# A minibinder for the Clp protease subunit of Cutibacterium acnes

The target was ATP-dependent Clp protease proteolytic subunit 1 from Cutibacterium acnes. The site was a largely helical surface, met by helices 2 and 4 of an 83-residue minibinder.

Target sequence: MNAEQAEQAAPGGLAPAGPRNDYYIPQWEERTSYGVRRVDPYTKLFEDRIIFLGTPVTDDIANAVMAQLLCLQSMDADRQISMYINSPGGSFTAMTAIYDTMNYVRPDIQTICLGMAASAAAVLLAAGAKGQRLSLPNSTVLIHQPAMGQATYGQATDIEILDDEIQRIRKLMENMLATATGQSVEQISKDIDRDKYLTAQGAKEYGLIDDILTSL

Starting binder sequence: SEEVTEEEIEERLSELREKQPILAINLELVIFSIRATAKFEGIDEETEHKYLRKVLNAKSGKELLKAWREFLNYVKEFREENQ

Predicted complex (target, then binder):
Amino acid sequence: MNAEQAEQAAPGGLAPAGPRNDYYIPQWEERTSYGVRRVDPYTKLFEDRIIFLGTPVTDDIANAVMAQLLCLQSMDADRQISMYINSPGGSFTAMTAIYDTMNYVRPDIQTICLGMAASAAAVLLAAGAKGQRLSLPNSTVLIHQPAMGQATYGQATDIEILDDEIQRIRKLMENMLATATGQSVEQISKDIDRDKYLTAQGAKEYGLIDDILTSL
Amino acid sequence: SEEVTEEEIEERLSELREKQPILAINLELVIFSIRATAKFEGIDEETEHKYLRKVLNAKSGKELLKAWREFLNYVKEFREENQ
């Protein structure tokens, strides 16, 4: 791999969606092809095939995570990818883009919950390779039904259409969780009617993760 | 569809960097990933450039994600047909 390819192949990782300066600067902070090569912590993680999802799941985050997954596959289709998750969730549409890409790429994807995996992020945690879905001991996993946020009230005439879309999203989420956990869709549907907070042990018993890491 | 040139890519990225720096960064990543995936999967140059044109036209992270999803759906079908 030549110097130009190495510079392009090392995106700076994901900056948190809530950055300290209210802007998102992932992999390009210091990896430009002009001058001295600079590496931030996210670039180092990416070199080790680790994608850090430490922010809400937004369209911008999904664009970056999908690109990283595809880049890592092209670099080595036979080596495991790790996805570290500490996220309150976010856009279901953004989550499904990440989810589909996780299922597309050839490498197994290990998922590790570092603090919180809520809502859409819990689905991504559970979508990791079986046997490789992990959590630190004091993490929280939250599953719940999709909710209508303030941004979903655009026009009064759109309420009926929006309700149909929320029901479609709920059914898709129920199927994803049922596939990941082995629980029936009916059981999932009942459990997500209200917020279901799970400890790491509870998430393991429910089938969202496979093991708890007691030491690194 | 028309070939996407390096000059077109740089012009678009330059336009975006001032007002939409996050979109510019993500667009550059997505362009790289489409090229890498096309080579990995053996997707022909004409098809690659079709999807490059779609992502270049994106005006928001939402539009970029939509175009990106279209590419991924194509790649899934391509892989299944060529197994």

One side of the site ran from target Asp59 to Ala77, with polar Asn63 followed by nonpolar Met66, Ala67 and Leu70. The other ran from target Thr93 to Arg106 and included Asp100 and Tyr104. Each variant carried one edit to the best design so far and was compared with that design. All structures, and all gains, losses and ties in binding, were computed rather than measured.

## Helix 2 and its neighbor, helix 4

The Phe40Glu variant was predicted to bind about as well as the starting design. On binder helix 2, Phe40 had rested against target Gln73, Ser74 and Ala77, where a helix gave way to a loop. Glutamate found no lasting partner, and the binder sat differently on the target. The tie therefore compared different arrangements and did not show that a carboxylate could do the ring's job. Phe40 stayed.

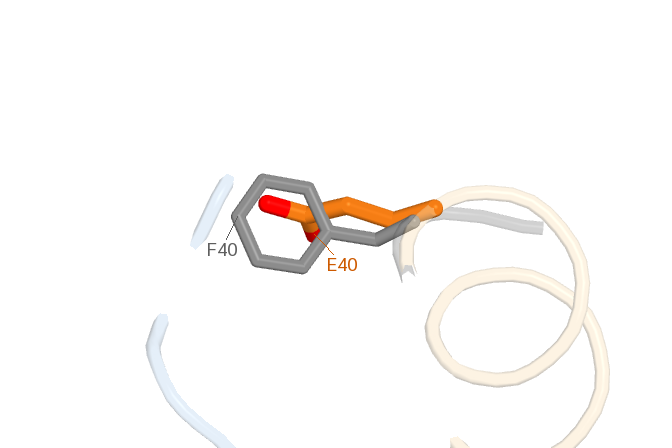
Phe40Glu is shown with the old binder overlaid on the new pose, the old side chain gray and the new orange; target residues, blue in close-ups, were too distant to draw here. The close-ups each come from a single predicted structure, whose polar contacts are dashed; a bond that most other predictions lack is treated as absent in the text.

What Ser33Ala did was greatly boost predicted binding. Binder Ser33, on helix 2, had touched target Ala67 and hydrogen-bonded to its backbone. Alanine gave up that bond but fitted against both Ala67 and Leu70. A methyl group probably suited this nonpolar patch better than a hydroxyl, which is costly to remove from water, and alanine also favors helices. Elsewhere, binder Phe40 reached target Arg106 and binder Arg69 gained hydrogen bonds to the backbone of target Thr93 and Thr96, although binder Leu72 left target Tyr104. The edit was carried forward.

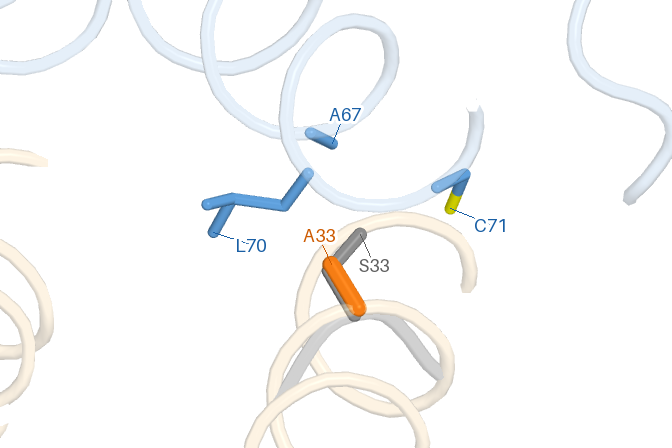
Ser33Ala is shown with target Ala67, Leu70 and Cys71.

Glu28Met made the design, by prediction, a far looser binder than the best design so far. Neither side chain at this helix 2 position held a consistent contact with the target. Binder Arg17 and Glu18 picked up contacts with target Glu4, while the links from binder Phe40 to target Arg106 and from binder Arg69 to target Thr93 disappeared. These indirect shifts did not clearly explain so large a loss. Glu28 was retained.

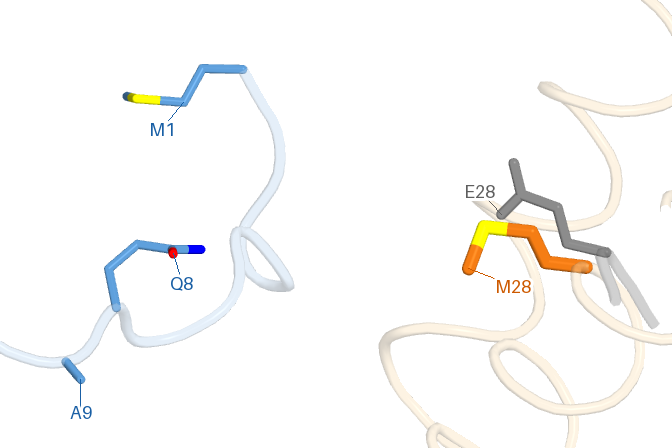
Glu28Met is shown with target Met1, Gln8 and Ala9.

Glu41Ser, applied to the same helix, yielded a much weaker binder in the calculation. Binder Glu41 had formed a hydrogen bond with target Tyr104, but with serine the binder could not be placed reliably. Serine may have been too short to reach the tyrosine, and it is also a poorer helix former. Without a dependable structure, neither explanation could be confirmed, and the edit was dropped.

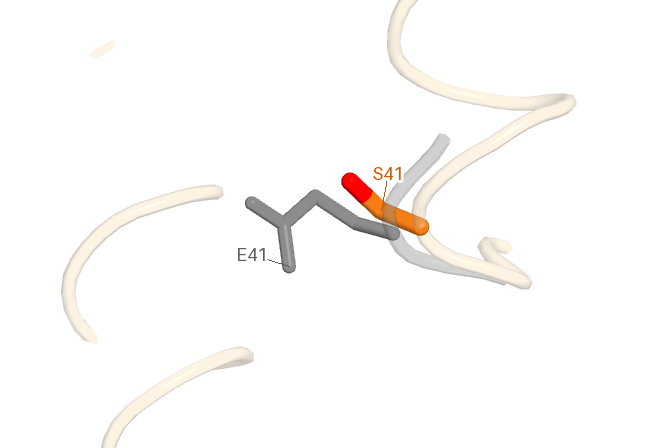
Glu41Ser is shown with the old binder overlaid on the new pose and no target residue near enough to draw.

The binder was next changed by Leu64Tyr, and what followed was a severe impairment of predicted binding. Leu64, on binder helix 4, had leaned on target Asn63, which also hydrogen-bonded to the backbone of binder Gly61 and Leu65. The tyrosine variant had no trustworthy bound arrangement. Backbone hydrogen bonds demand a close approach, so a plausible reading was that the larger, rigid ring did not fit there. Leucine was kept.

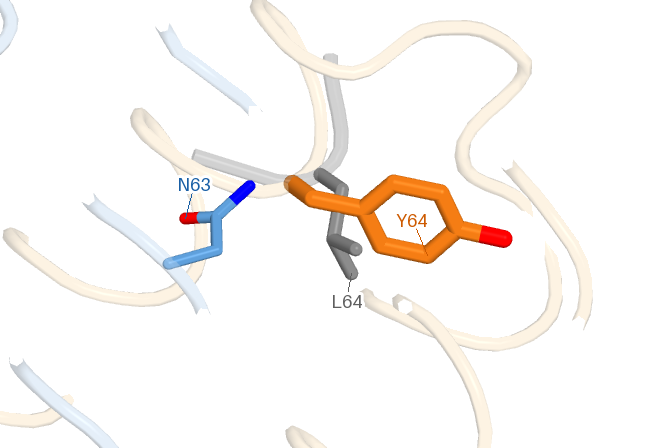
Leu64Tyr is shown with target Asn63, the old binder overlaid on the new pose.

When Phe40Asn was introduced into the best design so far, modelled binding declined sharply. The binder's phenyl ring had lain against target Gln73, Ala77 and Arg106. With asparagine the binder shifted position, and the new side chain only grazed target Thr157, outside the original site. Both polar replacements had thus altered the binding arrangement, suggesting that the ring helped to set it. The contacts did not reveal why glutamate had tied, though it was tested in the weaker starting design. Phe40 again stayed.

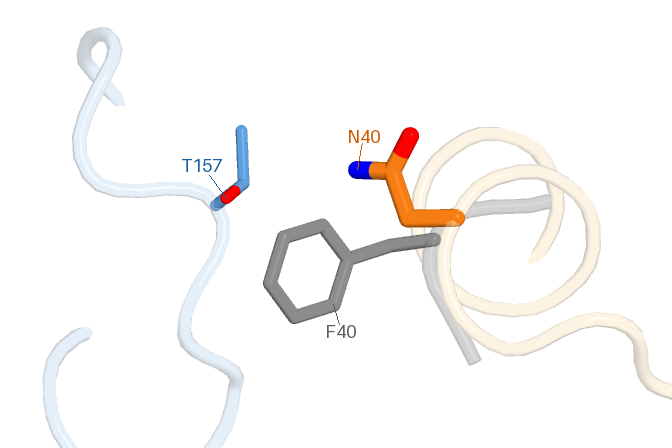
Phe40Asn is shown with target Thr157, the old binder overlaid on the new pose.

The Ala33Asp variant was expected to bind far less tightly than the best design so far. Binder Ala33 had nestled against target Ala67 and Leu70, whereas aspartate left the binder's location uncertain. Keeping the original fit would presumably have buried a larger, charged group against nonpolar side chains. The predicted order at this position, alanine over serine and alanine over aspartate, was consistent with a patch that disfavored polar groups. Alanine remained.

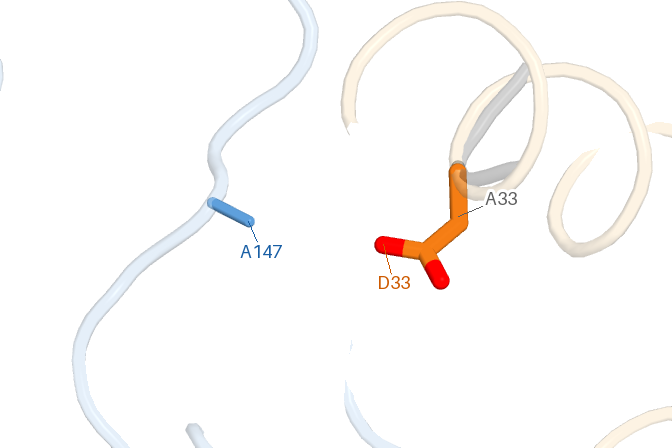
Ala33Asp is shown with target Ala147, the old binder overlaid on the new pose.

## Around target Tyr104 and Gln73

The effect of Val75Ala was to strengthen predicted binding. Valine on binder helix 4 had touched target Tyr104, and the smaller alanine still did. Binder Leu72 and Lys76 now met that tyrosine too, while Leu72 lost its contact with target Leu70. Trimming the branched side chain may have let the helix settle more closely around the ring, and alanine's greater helix preference may also have helped. Val75Ala joined Ser33Ala in the best design so far.

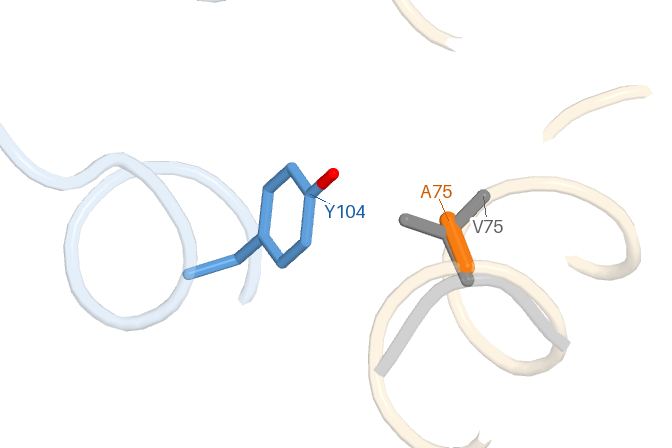
Val75Ala is shown with target Tyr104.

Phe40Trp made the binder a looser one, according to the prediction. Tryptophan preserved this helix 2 position's contacts with target Gln73, Ala77 and Arg106 and added Ser74. On helix 4, however, binder Leu72 traded target Thr101 and Tyr104 for Leu70, and binder Arg69 lost its bond to the backbone of target Thr93. The larger ring seemed to fit locally at the expense of the other helix's seating. It was not adopted.

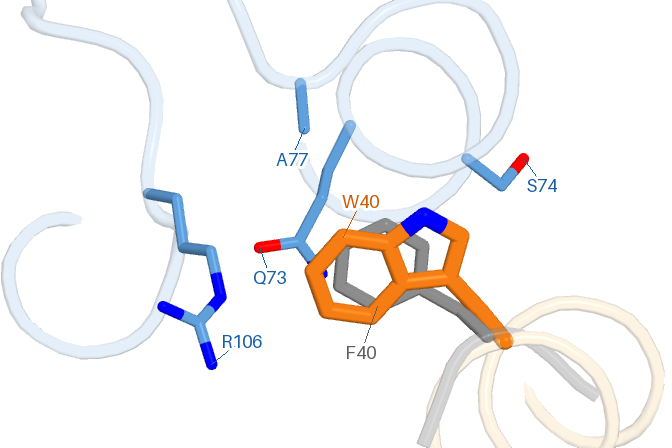
Phe40Trp is shown with target Gln73, Ser74, Ala77 and Arg106.

Thr37Trp, applied to binder helix 2, yielded far weaker computed binding. The compact threonine had been in contact with target Tyr104, and with tryptophan no convincing complex emerged. Since other binder side chains already gathered around that tyrosine, there was probably too little room for an indole ring. Thr37 was retained.

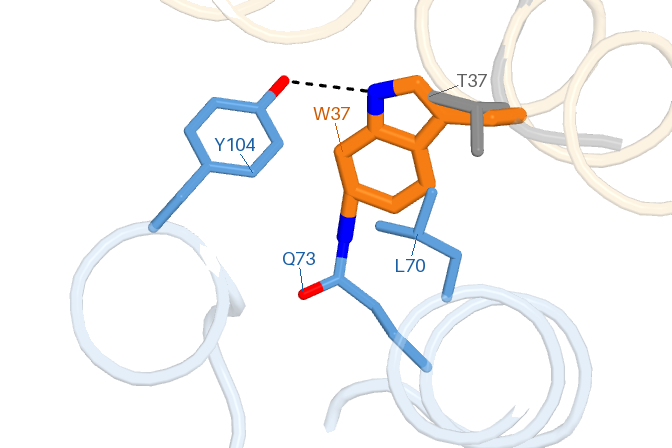
Thr37Trp is shown with target Leu70, Gln73 and Tyr104.

## The rim and center of the site

The binder was then changed by Ile25Leu, with no net effect on predicted binding. Neither isomer at this helix 2 position engaged the target persistently, although binder Leu72 regained contact with target Leu70. A tie was reasonable for an exchange that conserved size and nonpolar character outside the main contact surface. Isoleucine stayed.

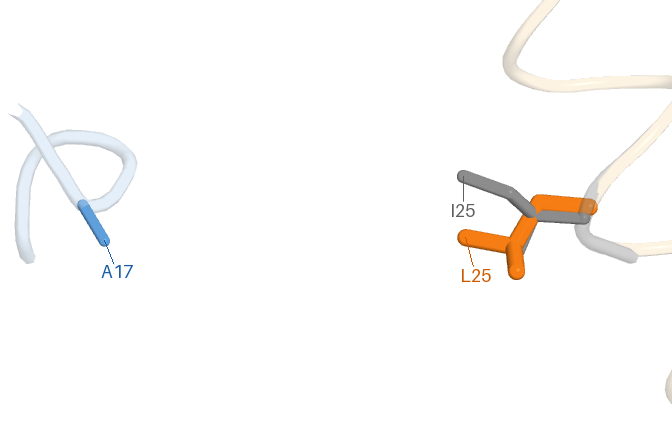
Ile25Leu is shown with target Ala17.

When Trp68Phe was introduced, modelled binding improved. On binder helix 4, Trp68 had covered target Asn63, Met66, Ala67 and Leu70 and hydrogen-bonded to Asn63. Phenylalanine covered the same residues without that bond. Contacts from binder Lys62 to target Asp59 and from binder Leu65 to target Met66 also vanished, so added contacts could not account for the gain. The bulky indole may simply have been an awkward fit in the center of the interface. The edit was carried forward with the two alanines.

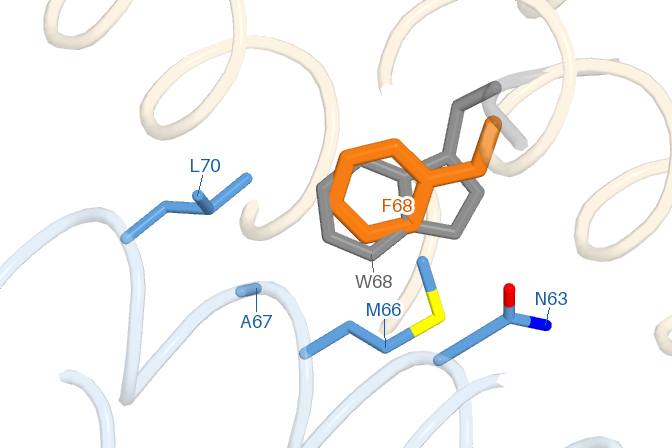
Trp68Phe is shown with target Asn63, Met66, Ala67 and Leu70.

The Glu41Ala variant was predicted to bind slightly less tightly than the best design so far. On binder helix 2, the hydrogen bond to target Tyr104 gave way to a glancing touch, and neighboring Phe40 lost target Arg106. The penalty was much milder than that of serine, which suggested that losing the bond could not alone explain the earlier result. Alanine may have supported the helix better, or the edits adopted in between may have cushioned the loss. Glu41 was kept.

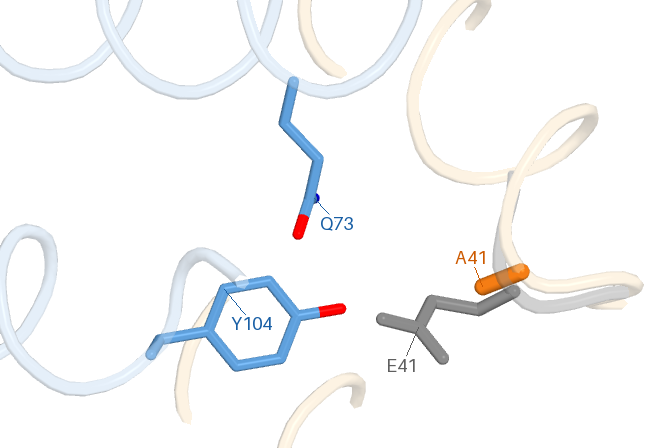
Glu41Ala is shown with target Gln73 and Tyr104.

What Leu72Phe did was leave predicted binding essentially as it was. Leucine on binder helix 4 had sat against target Asp100, Thr101 and Tyr104. Phenylalanine kept these partners and reached target Met66, but other contacts slipped, including binder Leu65 with target Ala97 and binder Phe68 with target Asn63. There appeared to be room for a ring, with gains and losses roughly cancelling. Leucine remained.

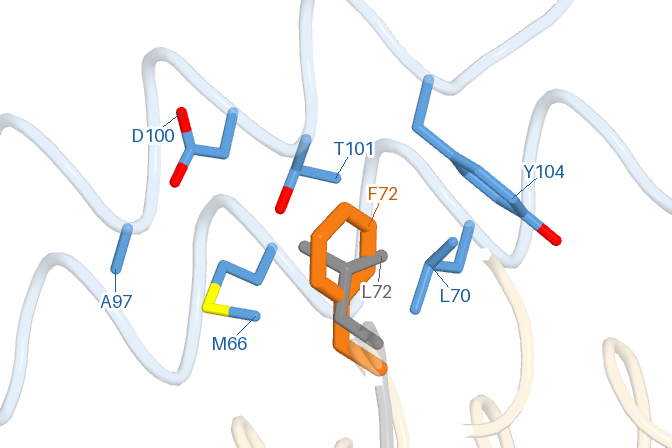
Leu72Phe is shown with target Met66, Leu70, Ala97, Asp100, Thr101 and Tyr104.

Phe68Thr left the binder, by computation, neither tighter nor looser. Of the target residues under the phenyl ring, threonine touched only Met66. Meanwhile binder Leu29 gained contacts with target Ala64 and Ala67, perhaps compensating. Position 68 evidently did not require an aromatic group, in keeping with the idea that replacing tryptophan had helped by removing bulk. With no advantage to threonine, Phe68 stayed.

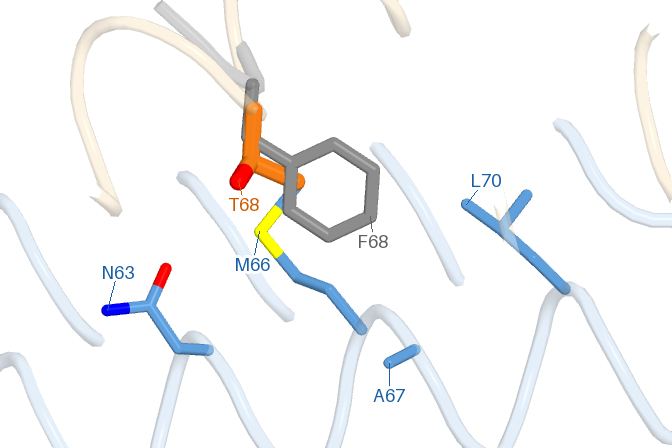
Phe68Thr is shown with target Asn63, Met66, Ala67 and Leu70.

## Beside target Asp60 and Asp100

Asn26Tyr, applied to binder helix 2, yielded a design with lower predicted affinity. Asparagine had hydrogen-bonded to the backbone of target Asp60 and touched Asn63. Tyrosine instead lay against target Ala10, Asp60 and Ala64 without that bond, and binder Ile22 lost its hold on Asp60. New contacts with the target's N-terminal region apparently did not make up for a short, well-placed amide. Asn26 was retained.

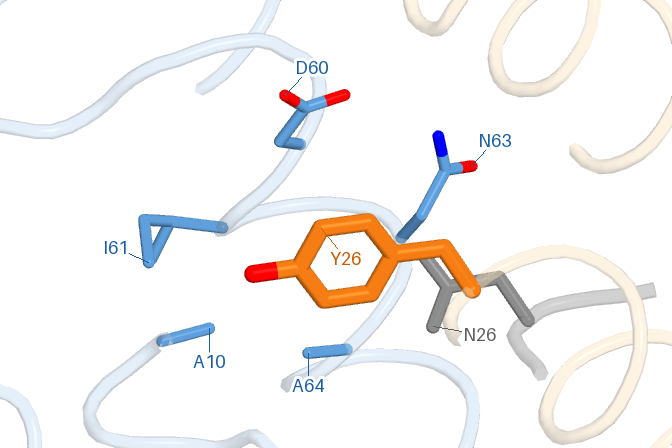
Asn26Tyr is shown with target Ala10, Asp60, Ile61, Asn63 and Ala64.

The binder was changed by Leu72Tyr, and computed binding held steady. Tyrosine maintained this helix 4 position's contacts with target Asp100, Thr101 and Tyr104 and added a hydrogen bond to the Asp100 backbone. Among other shifts, binder Ala33 parted from target Leu70 and binder Ala75 from target Tyr104. Those losses may have offset the new bond, which would in any case have replaced bonds to water. As with phenylalanine, the ring was tolerated without benefit, and leucine stayed.

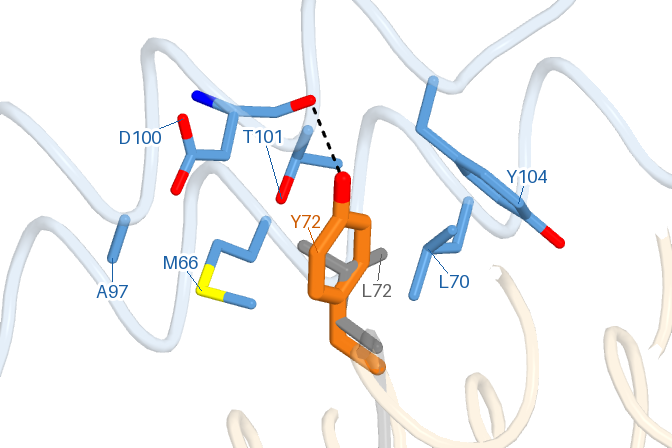
Leu72Tyr is shown with target Met66, Leu70, Ala97, Asp100, Thr101 and Tyr104.

## The interface as a whole

The best design overall combined Ser33Ala, Val75Ala and Trp68Phe. It was predicted to bind far better than the starting design, and its interface was modelled with confidence.

Final binder sequence: SEEVTEEEIEERLSELREKQPILAINLELVIFAIRATAKFEGIDEETEHKYLRKVLNAKSGKELLKAFREFLNYAKEFREENQ

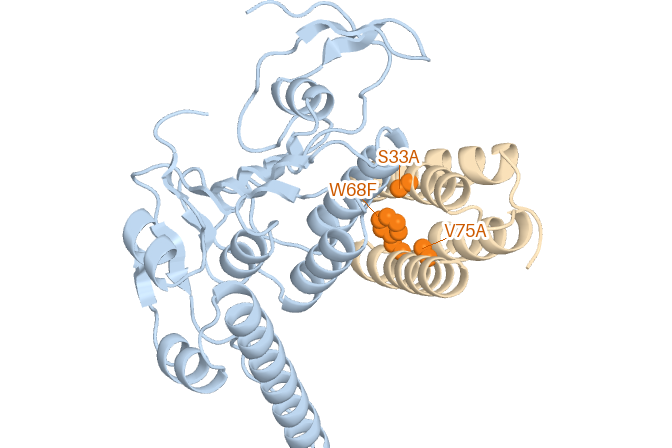
The final complex is shown with the target pale blue, the binder pale orange and the side chains changed by Ser33Ala, Trp68Phe and Val75Ala as orange spheres.

The predictions favored small nonpolar side chains at binder position 33, facing target Ala67 and Leu70, and at position 75, facing target Tyr104. At binder position 68 they preferred something smaller than tryptophan, with threonine matching phenylalanine. Position 72 accepted leucine, phenylalanine or tyrosine about equally. At position 40 nothing tested surpassed phenylalanine, since tryptophan weakened predicted binding and polar residues moved the binder.

Around this core, the predictions favored keeping the hydrogen-bonding binder residues Asn26, at the target Asp60 backbone, and Glu41, at target Tyr104, along with binder Leu64 beside target Asn63. The backbone of binder Gly61 and Leu65 also held Asn63, binder Arg69 formed a salt bridge with target Asp100, and binder Arg79 bonded to target Gln73 and Tyr104, though none of these binder positions was edited.

The binder changes most strongly disfavored were aspartate at 33, large aromatic rings at 37 and 64, asparagine at 40, serine at 41 and, for unclear reasons, methionine at 28. Overall, the predictions favored compact side chains against this target's helices, with the surrounding polar contacts preserved, over added bulk.